Designing a minibinder against a Flavobacterium Mop domain-containing protein

Target sequence: MNVLQGIITEIKSHEGLSLVKVKANDFVFSSIVLDTPETAGYLKLDNVVKIIFKETEVIISTALNPNISIQNQLLCRVESIKKGVILSQVTLMAGKQTIESIITTNACEQLALHENDNVMALIKTNEVSLSAHD

Starting binder sequence: NRRRERNMRLARFMKRLFEADPNGGHYLKKLKELVKKYNNARKKAKNPLILEMIDAVAYSRMQQILSMYLEFKARQQ

The predicted pose of the binder on its target:
Amino acid sequence: MNVLQGIITEIKSHEGLSLVKVKANDFVFSSIVLDTPETAGYLKLDNVVKIIFKETEVIISTALNPNISIQNQLLCRVESIKKGVILSQVTLMAGKQTIESIITTNACEQLALHENDNVMALIKTNEVSLSAHD
Amino acid sequence: NRRRERNMRLARFMKRLFEADPNGGHYLKKLKELVKKYNNARKKAKNPLILEMIDAVAYSRMQQILSMYLEFKARQQ
Repeated sequence: MNVLQGIITEIKSHEGLSLVKVKANDFVFSSIVLDTPETAGYLKLDNVVKIIFKETEVIISTALNPNISIQNQLLCRVESIKKGVILSQVTLMAGKQTIESIITTNACEQLALHENDNVMALIKTNEVSLSAHD
Repeated sequence: NRRRERNMRLARFMKRLFEADPNGGHYLKKLKELVKKYNNARKKAKNPLILEMIDAVAYSRMQQILSMYLEFKARQQ
């Protein structure tokens, strides 16, 4: 599980959903949550939250400016690759923090990933969750 | 609705899993809070597309809770 920390900078709510923007250092995450400001006290501008997403939901693009609808795009550097028979674990440096991605070994080889490559990490808004940071 | 039924089936499975584990209480609490939020969000939504997104987000959050539990279990052994 990837866990980062950030500050809420924007909240848009409609019909039981909120689209929340969270600044984490030089990155801005977008998340869809099942809370609204009326139902959850943590949904306030400037509140500190945990940003949570699974390693299996981190897509890797070797294109560094992909024209794609995925809103969470993080410019990263490949720190290490642990290849298994079917799955590979890719450790990415996102600024000063690391995130993990799990992709198939076939995809890792097809992308020709190497340590120190620059890549774009992509995560869908509905795969990013927020947790109050008490 | 098939997606709602799938979500509720997954929630019942996770509930049984966490209740059977002496160390599952933290994850059971997270699951109960999520199910409450999920049901509340569905009551507020009228648009079918918003209902589909609510179902997708709830499924993603249940998978995250389950993954955190399994990682915890792996470190305990």

The site ran from the target's Glu15–Leu17 segment, across a hydrophobic patch of Leu17, Ile32 and Leu34, to Asn126–Ser129 and a corner formed by Met1, Ile52 and Lys54. The binder laid its third helix along this surface, while its second helix and the following loop met target Glu15, Gly16 and Asp35.

All structures and effects of edits described here were computed, not measured. Each variant was made from, and compared with, the baseline, meaning the best design up to that point. Edited positions always belong to the binder.

1. Changing alanine 41 to tryptophan, alanine 45 to phenylalanine, isoleucine 50 to leucine and arginine 61 to lysine yielded a far looser predicted binder. The original residues had lain against target Gly16, Glu15, Leu17 and Ser129, but the variant could not be placed reliably. Large rings replacing alanines may have crowded the Glu15–Gly16 loop, although no edit was isolated.

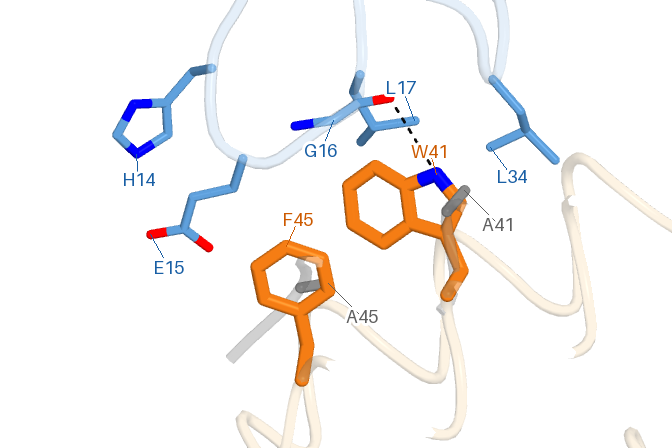
Alanine 41 to tryptophan and alanine 45 to phenylalanine near target Glu15, Gly16 and Leu34, with old side chains gray, new ones orange and target residues blue. In every panel, a dashed line is a polar contact in that particular model; the text follows the consensus of the predictions, so the two can differ.

2. The valine 57 to asparagine mutant was expected to bind much as the baseline did. Valine, in the third helix, had rested on target Ile32, Leu34 and Asn126. Asparagine kept the Leu34 contact and hydrogen-bonded to Asn126 and the Ile32 backbone. Binder Ser60 and Gln64 lost bonds to the target backbone, so gains and losses may have cancelled.

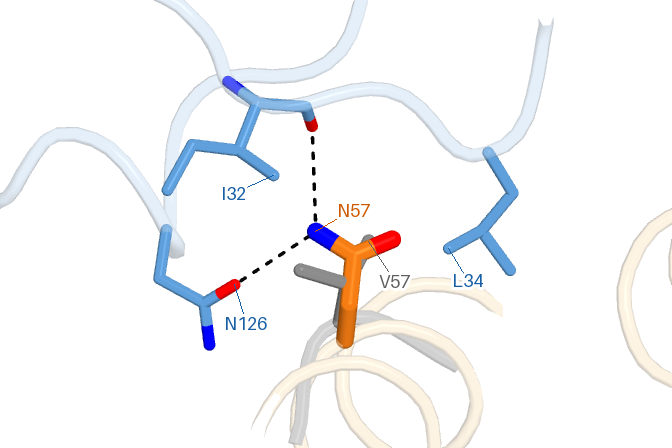
Valine 57 to asparagine, with target Ile32, Leu34 and Asn126.

3. As a result of changing valine 57 to phenylalanine, alanine 58 to leucine, glutamine 63 to tyrosine and serine 67 to tyrosine, predicted affinity fell sharply. No trustworthy binding arrangement emerged. All these edits enlarged third-helix residues that had faced the target's hydrophobic patch or Lys54, which suggested too much bulk somewhere along that face.

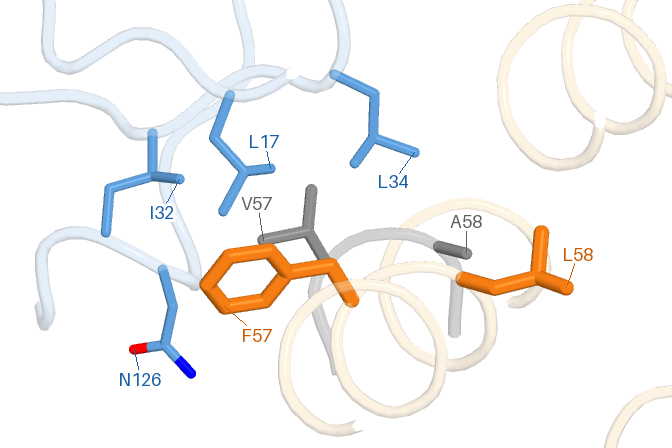
Valine 57 to phenylalanine and alanine 58 to leucine, with target Leu17, Ile32, Leu34 and Asn126.

4. With glutamate 52 to alanine and glutamine 63 to serine, the binder was predicted to grip better. Position 52 made no lasting target contact in either form. Gln63 had only grazed target Lys54, whereas the short serine hydrogen-bonded to it, a plausible though unisolated source of the gain. Both edits entered the baseline.

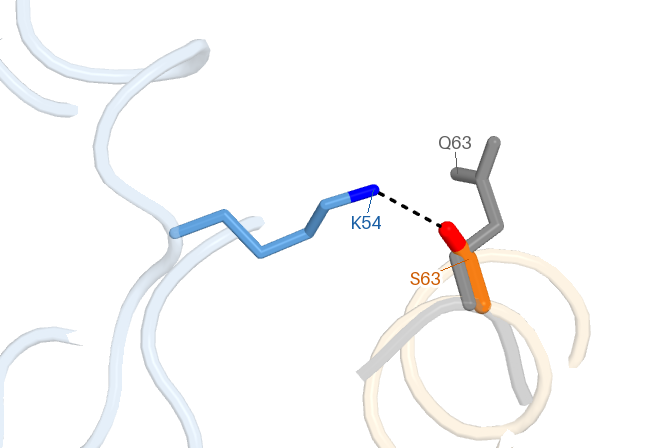
Glutamine 63 to serine, with target Lys54.

5. Arginine 4 to tyrosine yielded a binder predicted to be equivalent to the baseline. Neither side chain engaged the target from this spot in the first helix, and the edit was not kept.

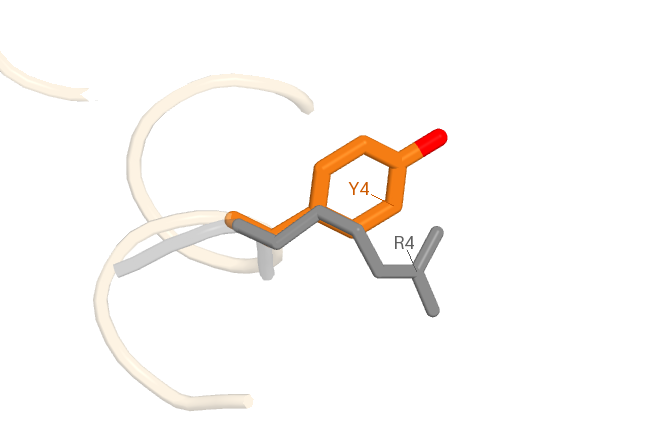
Arginine 4 to tyrosine, with no target residue close enough to show.

6. The mutant combining lysine 46 to valine, glutamine 64 to asparagine, serine 67 to isoleucine and methionine 68 to lysine was expected to bind less avidly. Val46 preserved the loop's backbone bond to target Glu15. The shorter Asn64 bonded to target Lys54 and Ser129 but no longer reached the Glu127 backbone. Ile67 traded a hydrogen bond to Lys54 for nonpolar contact, and Lys68 lost methionine's contact with target Ile52. Binder Ser60 also shifted from target Asn126 to Lys54. Any of these changes could have contributed.

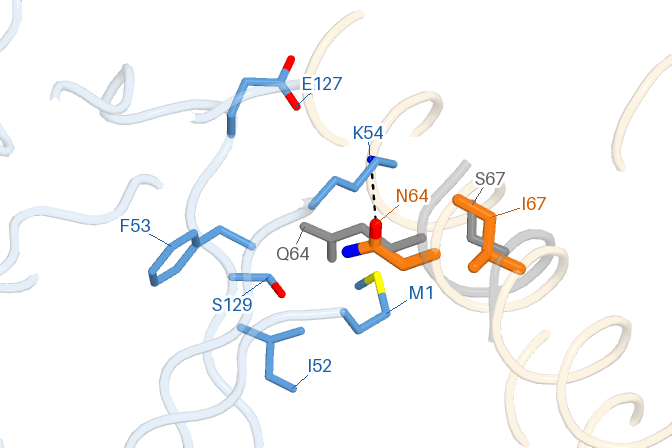
Glutamine 64 to asparagine and serine 67 to isoleucine, with target Met1, Lys54, Glu127 and Ser129.

7. As a result of arginine 6 to glutamate and methionine 14 to leucine, predicted affinity was neither gained nor lost. Both positions lay in the first helix, off the interface, which probably explained why even a charge reversal was tolerated. The baseline stayed.

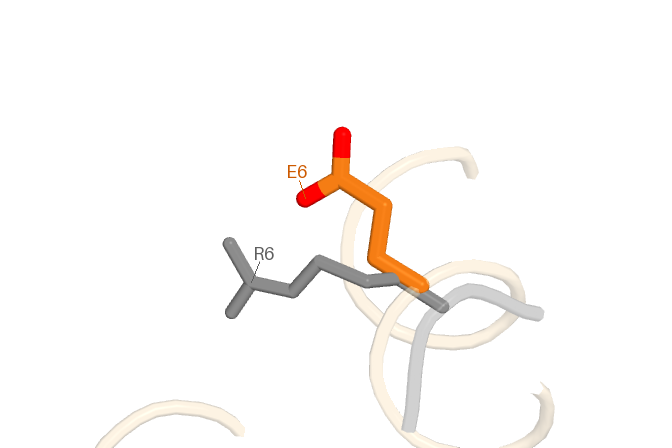
Arginine 6 to glutamate, with no target residue nearby.

8. With arginine 61 to tyrosine and glutamine 64 to leucine, the modelled grip was worse. In the baseline, Arg61 hydrogen-bonded to the target backbone at Ile32, Asn126 and Val128; tyrosine bonded to the Leu130 backbone instead. Leu64 lay against target Met1 and Ile52 but could not reproduce glutamine's bonds to Ser129 and the Glu127 backbone. Long polar side chains appeared to suit this exposed target backbone better.

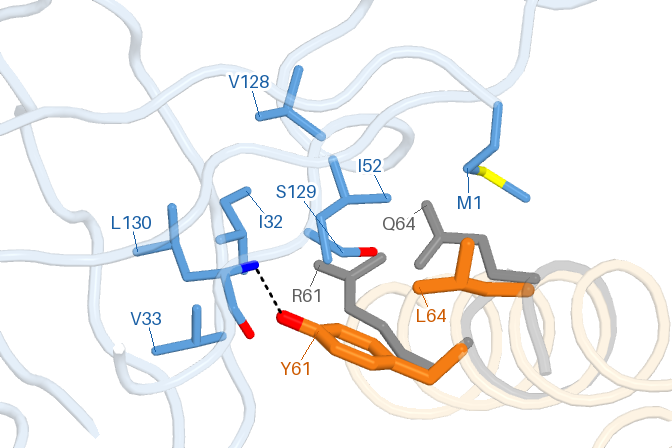
Arginine 61 to tyrosine and glutamine 64 to leucine, with target Met1, Ile32, Ile52, Val128, Ser129 and Leu130.

9. Isoleucine 54 to valine yielded a predicted binder on a par with the baseline. The smaller side chain still covered target Leu17 and Leu34, and binder Ala41 and Lys44 picked up contacts with target Leu34 and Glu15. The extra methyl group seemed dispensable, but the edit was not adopted here.

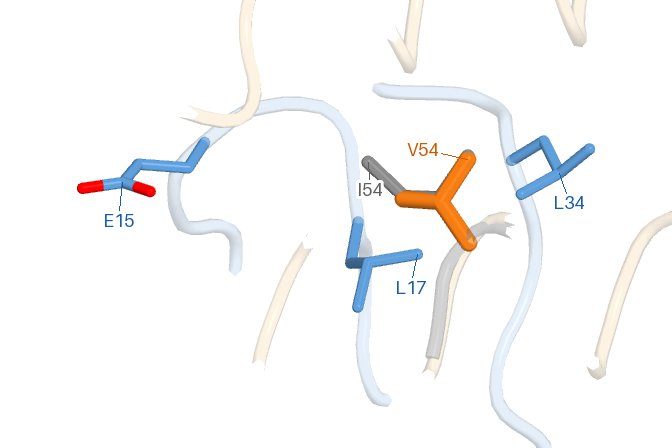
Isoleucine 54 to valine, with target Glu15, Leu17 and Leu34.

10. The mutant carrying asparagine 1 to serine, methionine 14 to leucine, isoleucine 50 to threonine and isoleucine 54 to valine was expected to bind more avidly. Positions 1 and 14 stayed off the interface, and Val54 kept its hydrophobic partners. Ile50 had simply rested on target Glu15 and Leu17; threonine retained the Leu17 contact and added a hydrogen bond to Glu15. Binder Ala41 moved from target Gly16 to Leu34, and Ser67 lost its bond to target Lys54. Since Leu14 and Val54 had appeared in neutral variants, Thr50 was the likeliest contributor, though it was not tested alone. All four edits were carried forward.

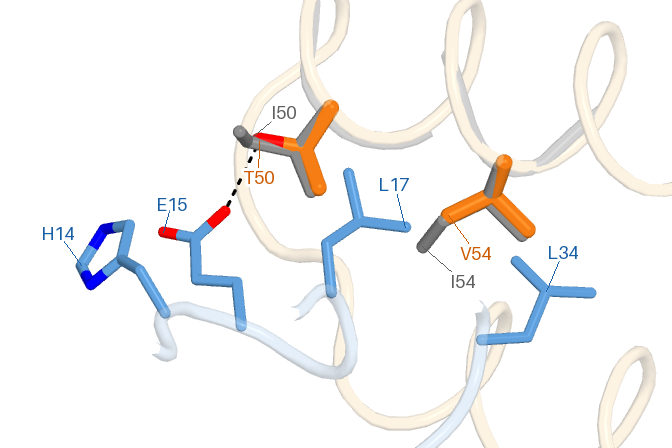
Isoleucine 50 to threonine and isoleucine 54 to valine, with target Glu15, Leu17 and Leu34.

11. As a result of serine 60 to tyrosine, much predicted affinity was lost. Serine had hydrogen-bonded to target Glu127 and the Asn126 backbone. Tyrosine kept only Glu127, while binder Arg61 lost its bond to the Asn126 backbone and Ser63 its bond to target Lys54. The ring probably did not fit where the helix approached the target so closely.

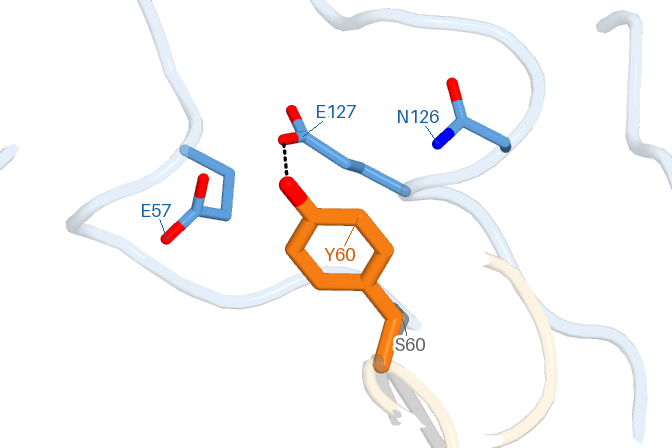
Serine 60 to tyrosine, with target Asn126 and Glu127.

12. With alanine 41 to aspartate and lysine 46 to methionine, the predicted grip was far worse. Asp41 still touched target Leu34, but Met46 only brushed Glu15, without the former backbone bond. Binder Thr50 lost its bond to Glu15, and Lys37 and Lys44 lost packing against target Asp35 and Gly16. Adding a negative charge and removing a positive one near the target's acidic Glu15 and Asp35 may have loosened this end.

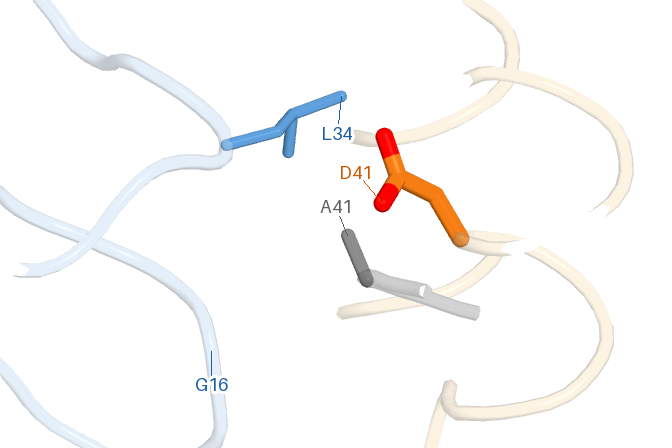
Alanine 41 to aspartate, with target Gly16 and Leu34.

13. Changing asparagine 47 to serine and leucine 70 to asparagine yielded a tighter predicted binder. Loop position 47 made the same backbone bond to target Glu15 as before, and position 70 had no stable partner, so the contacts did not explain the gain. Both edits joined the baseline.

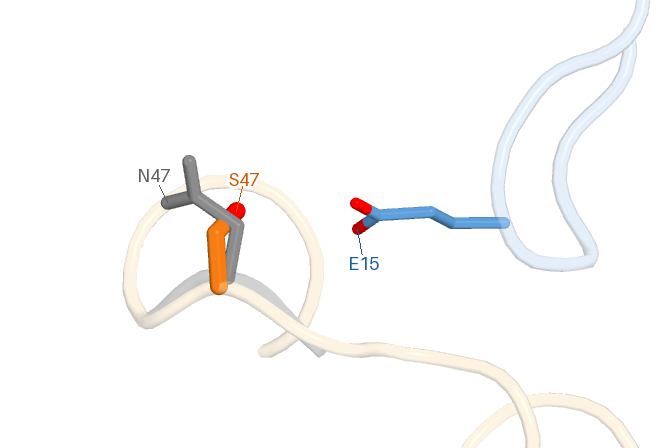
Asparagine 47 to serine, with target Glu15.

14. The alanine 41 to arginine, lysine 46 to phenylalanine mutant was expected to bind about as well as the baseline. Where alanine had touched target Leu34, arginine hydrogen-bonded to the Gly16 and Leu34 backbone. Phe46 lay against target Glu15 without the backbone bond, while binder Ser47 gained a bond to Glu15. Position 41 could therefore accept a long, flexible side chain, and losing Lys46 was not necessarily costly. Neither edit was kept.

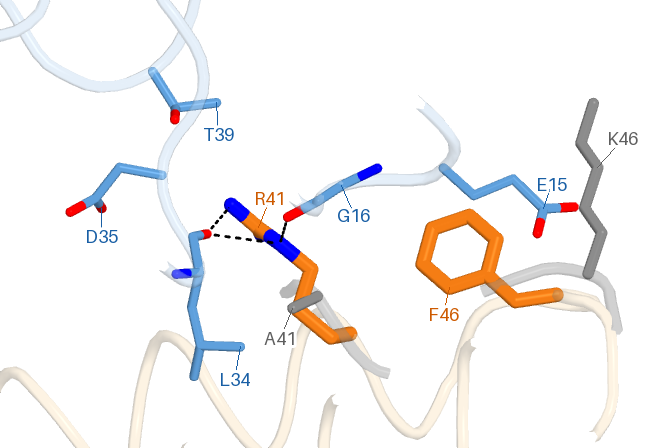
Alanine 41 to arginine and lysine 46 to phenylalanine, with target Glu15, Gly16, Leu34 and Asp35.

15. As a result of lysine 30 to leucine, predicted affinity was essentially unchanged. This second-helix position had no persistent target contact with either residue, and the lysine stayed.

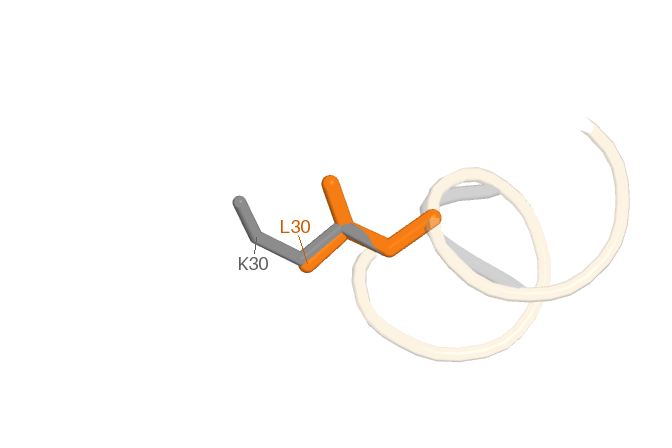
Lysine 30 to leucine, with no target residue in range.

16. With asparagine 39 to glutamate, the modelled grip was about the same. Unlike nearby position 41, this one did not touch the target, which may be why an acid was harmless here. The edit was dropped.

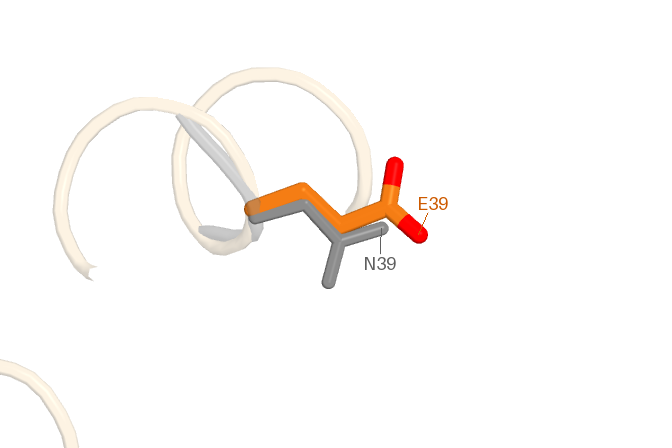
Asparagine 39 to glutamate, with no target residue close by.

17. Changing lysine 37 to tyrosine and methionine 53 to proline yielded a much looser predicted binder. Tyr37 still touched target Asp35 but could not form the salt bridge. Met53 had spanned target Leu17, Ile32 and Asn126, whereas proline scarcely reached Leu17 and may also have distorted the third helix. Either edit could have been responsible.

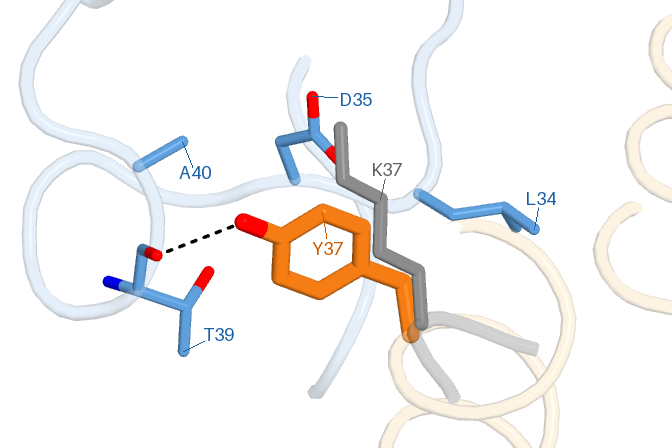
Lysine 37 to tyrosine, with target Leu34, Asp35 and Thr39.

18. The tyrosine 59 to lysine mutant was expected to bind more avidly. Neither residue at this third-helix position held a contact with the target, so the reason was not visible at the interface. The edit was kept.

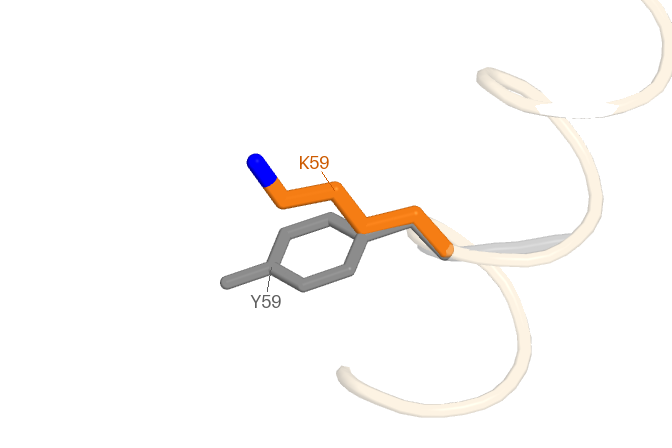
Tyrosine 59 to lysine, with no target residue near enough to draw.

Variant 18 was the best design overall, predicted to bind far better than the start and with a confidently modelled interface. It carried Ser1, Leu14, Ser47, Thr50, Ala52, Val54, Lys59, Ser63 and Asn70.

Final binder sequence: SRRRERNMRLARFLKRLFEADPNGGHYLKKLKELVKKYNNARKKAKSPLTLAMVDAVAKSRMSQILSMYNEFKARQQ

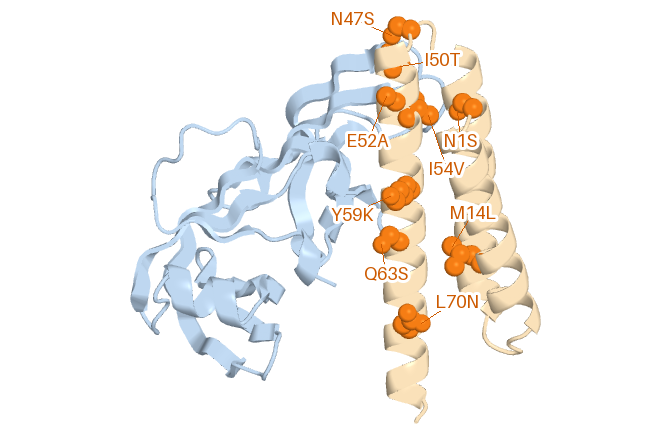
The final complex, with the target pale blue, the binder pale orange and side chains that differ from the start as orange spheres.

The predictions favored a modestly sized hydrophobic center, with binder Met53, Val54 and Val57 over target Leu17, Ile32 and Leu34, although asparagine was tolerated at 57. At one end, they favored Lys37 paired with target Asp35, and Thr50 and the loop backbone bonding to target Glu15. At the other, they favored a small Ser60 beside target Asn126 and Glu127, long polar Arg61 and Gln64 reaching the target backbone, serines at 63 and 67 for target Lys54, and Met68 against target Met1 and Ile52.

The clearest thing to avoid was a bulky ring at 60. Variants with an acid at 41, proline at 53, replacements for Gln64 or several enlarged interface residues also fared poorly in the predictions, though those edits were only seen in combination.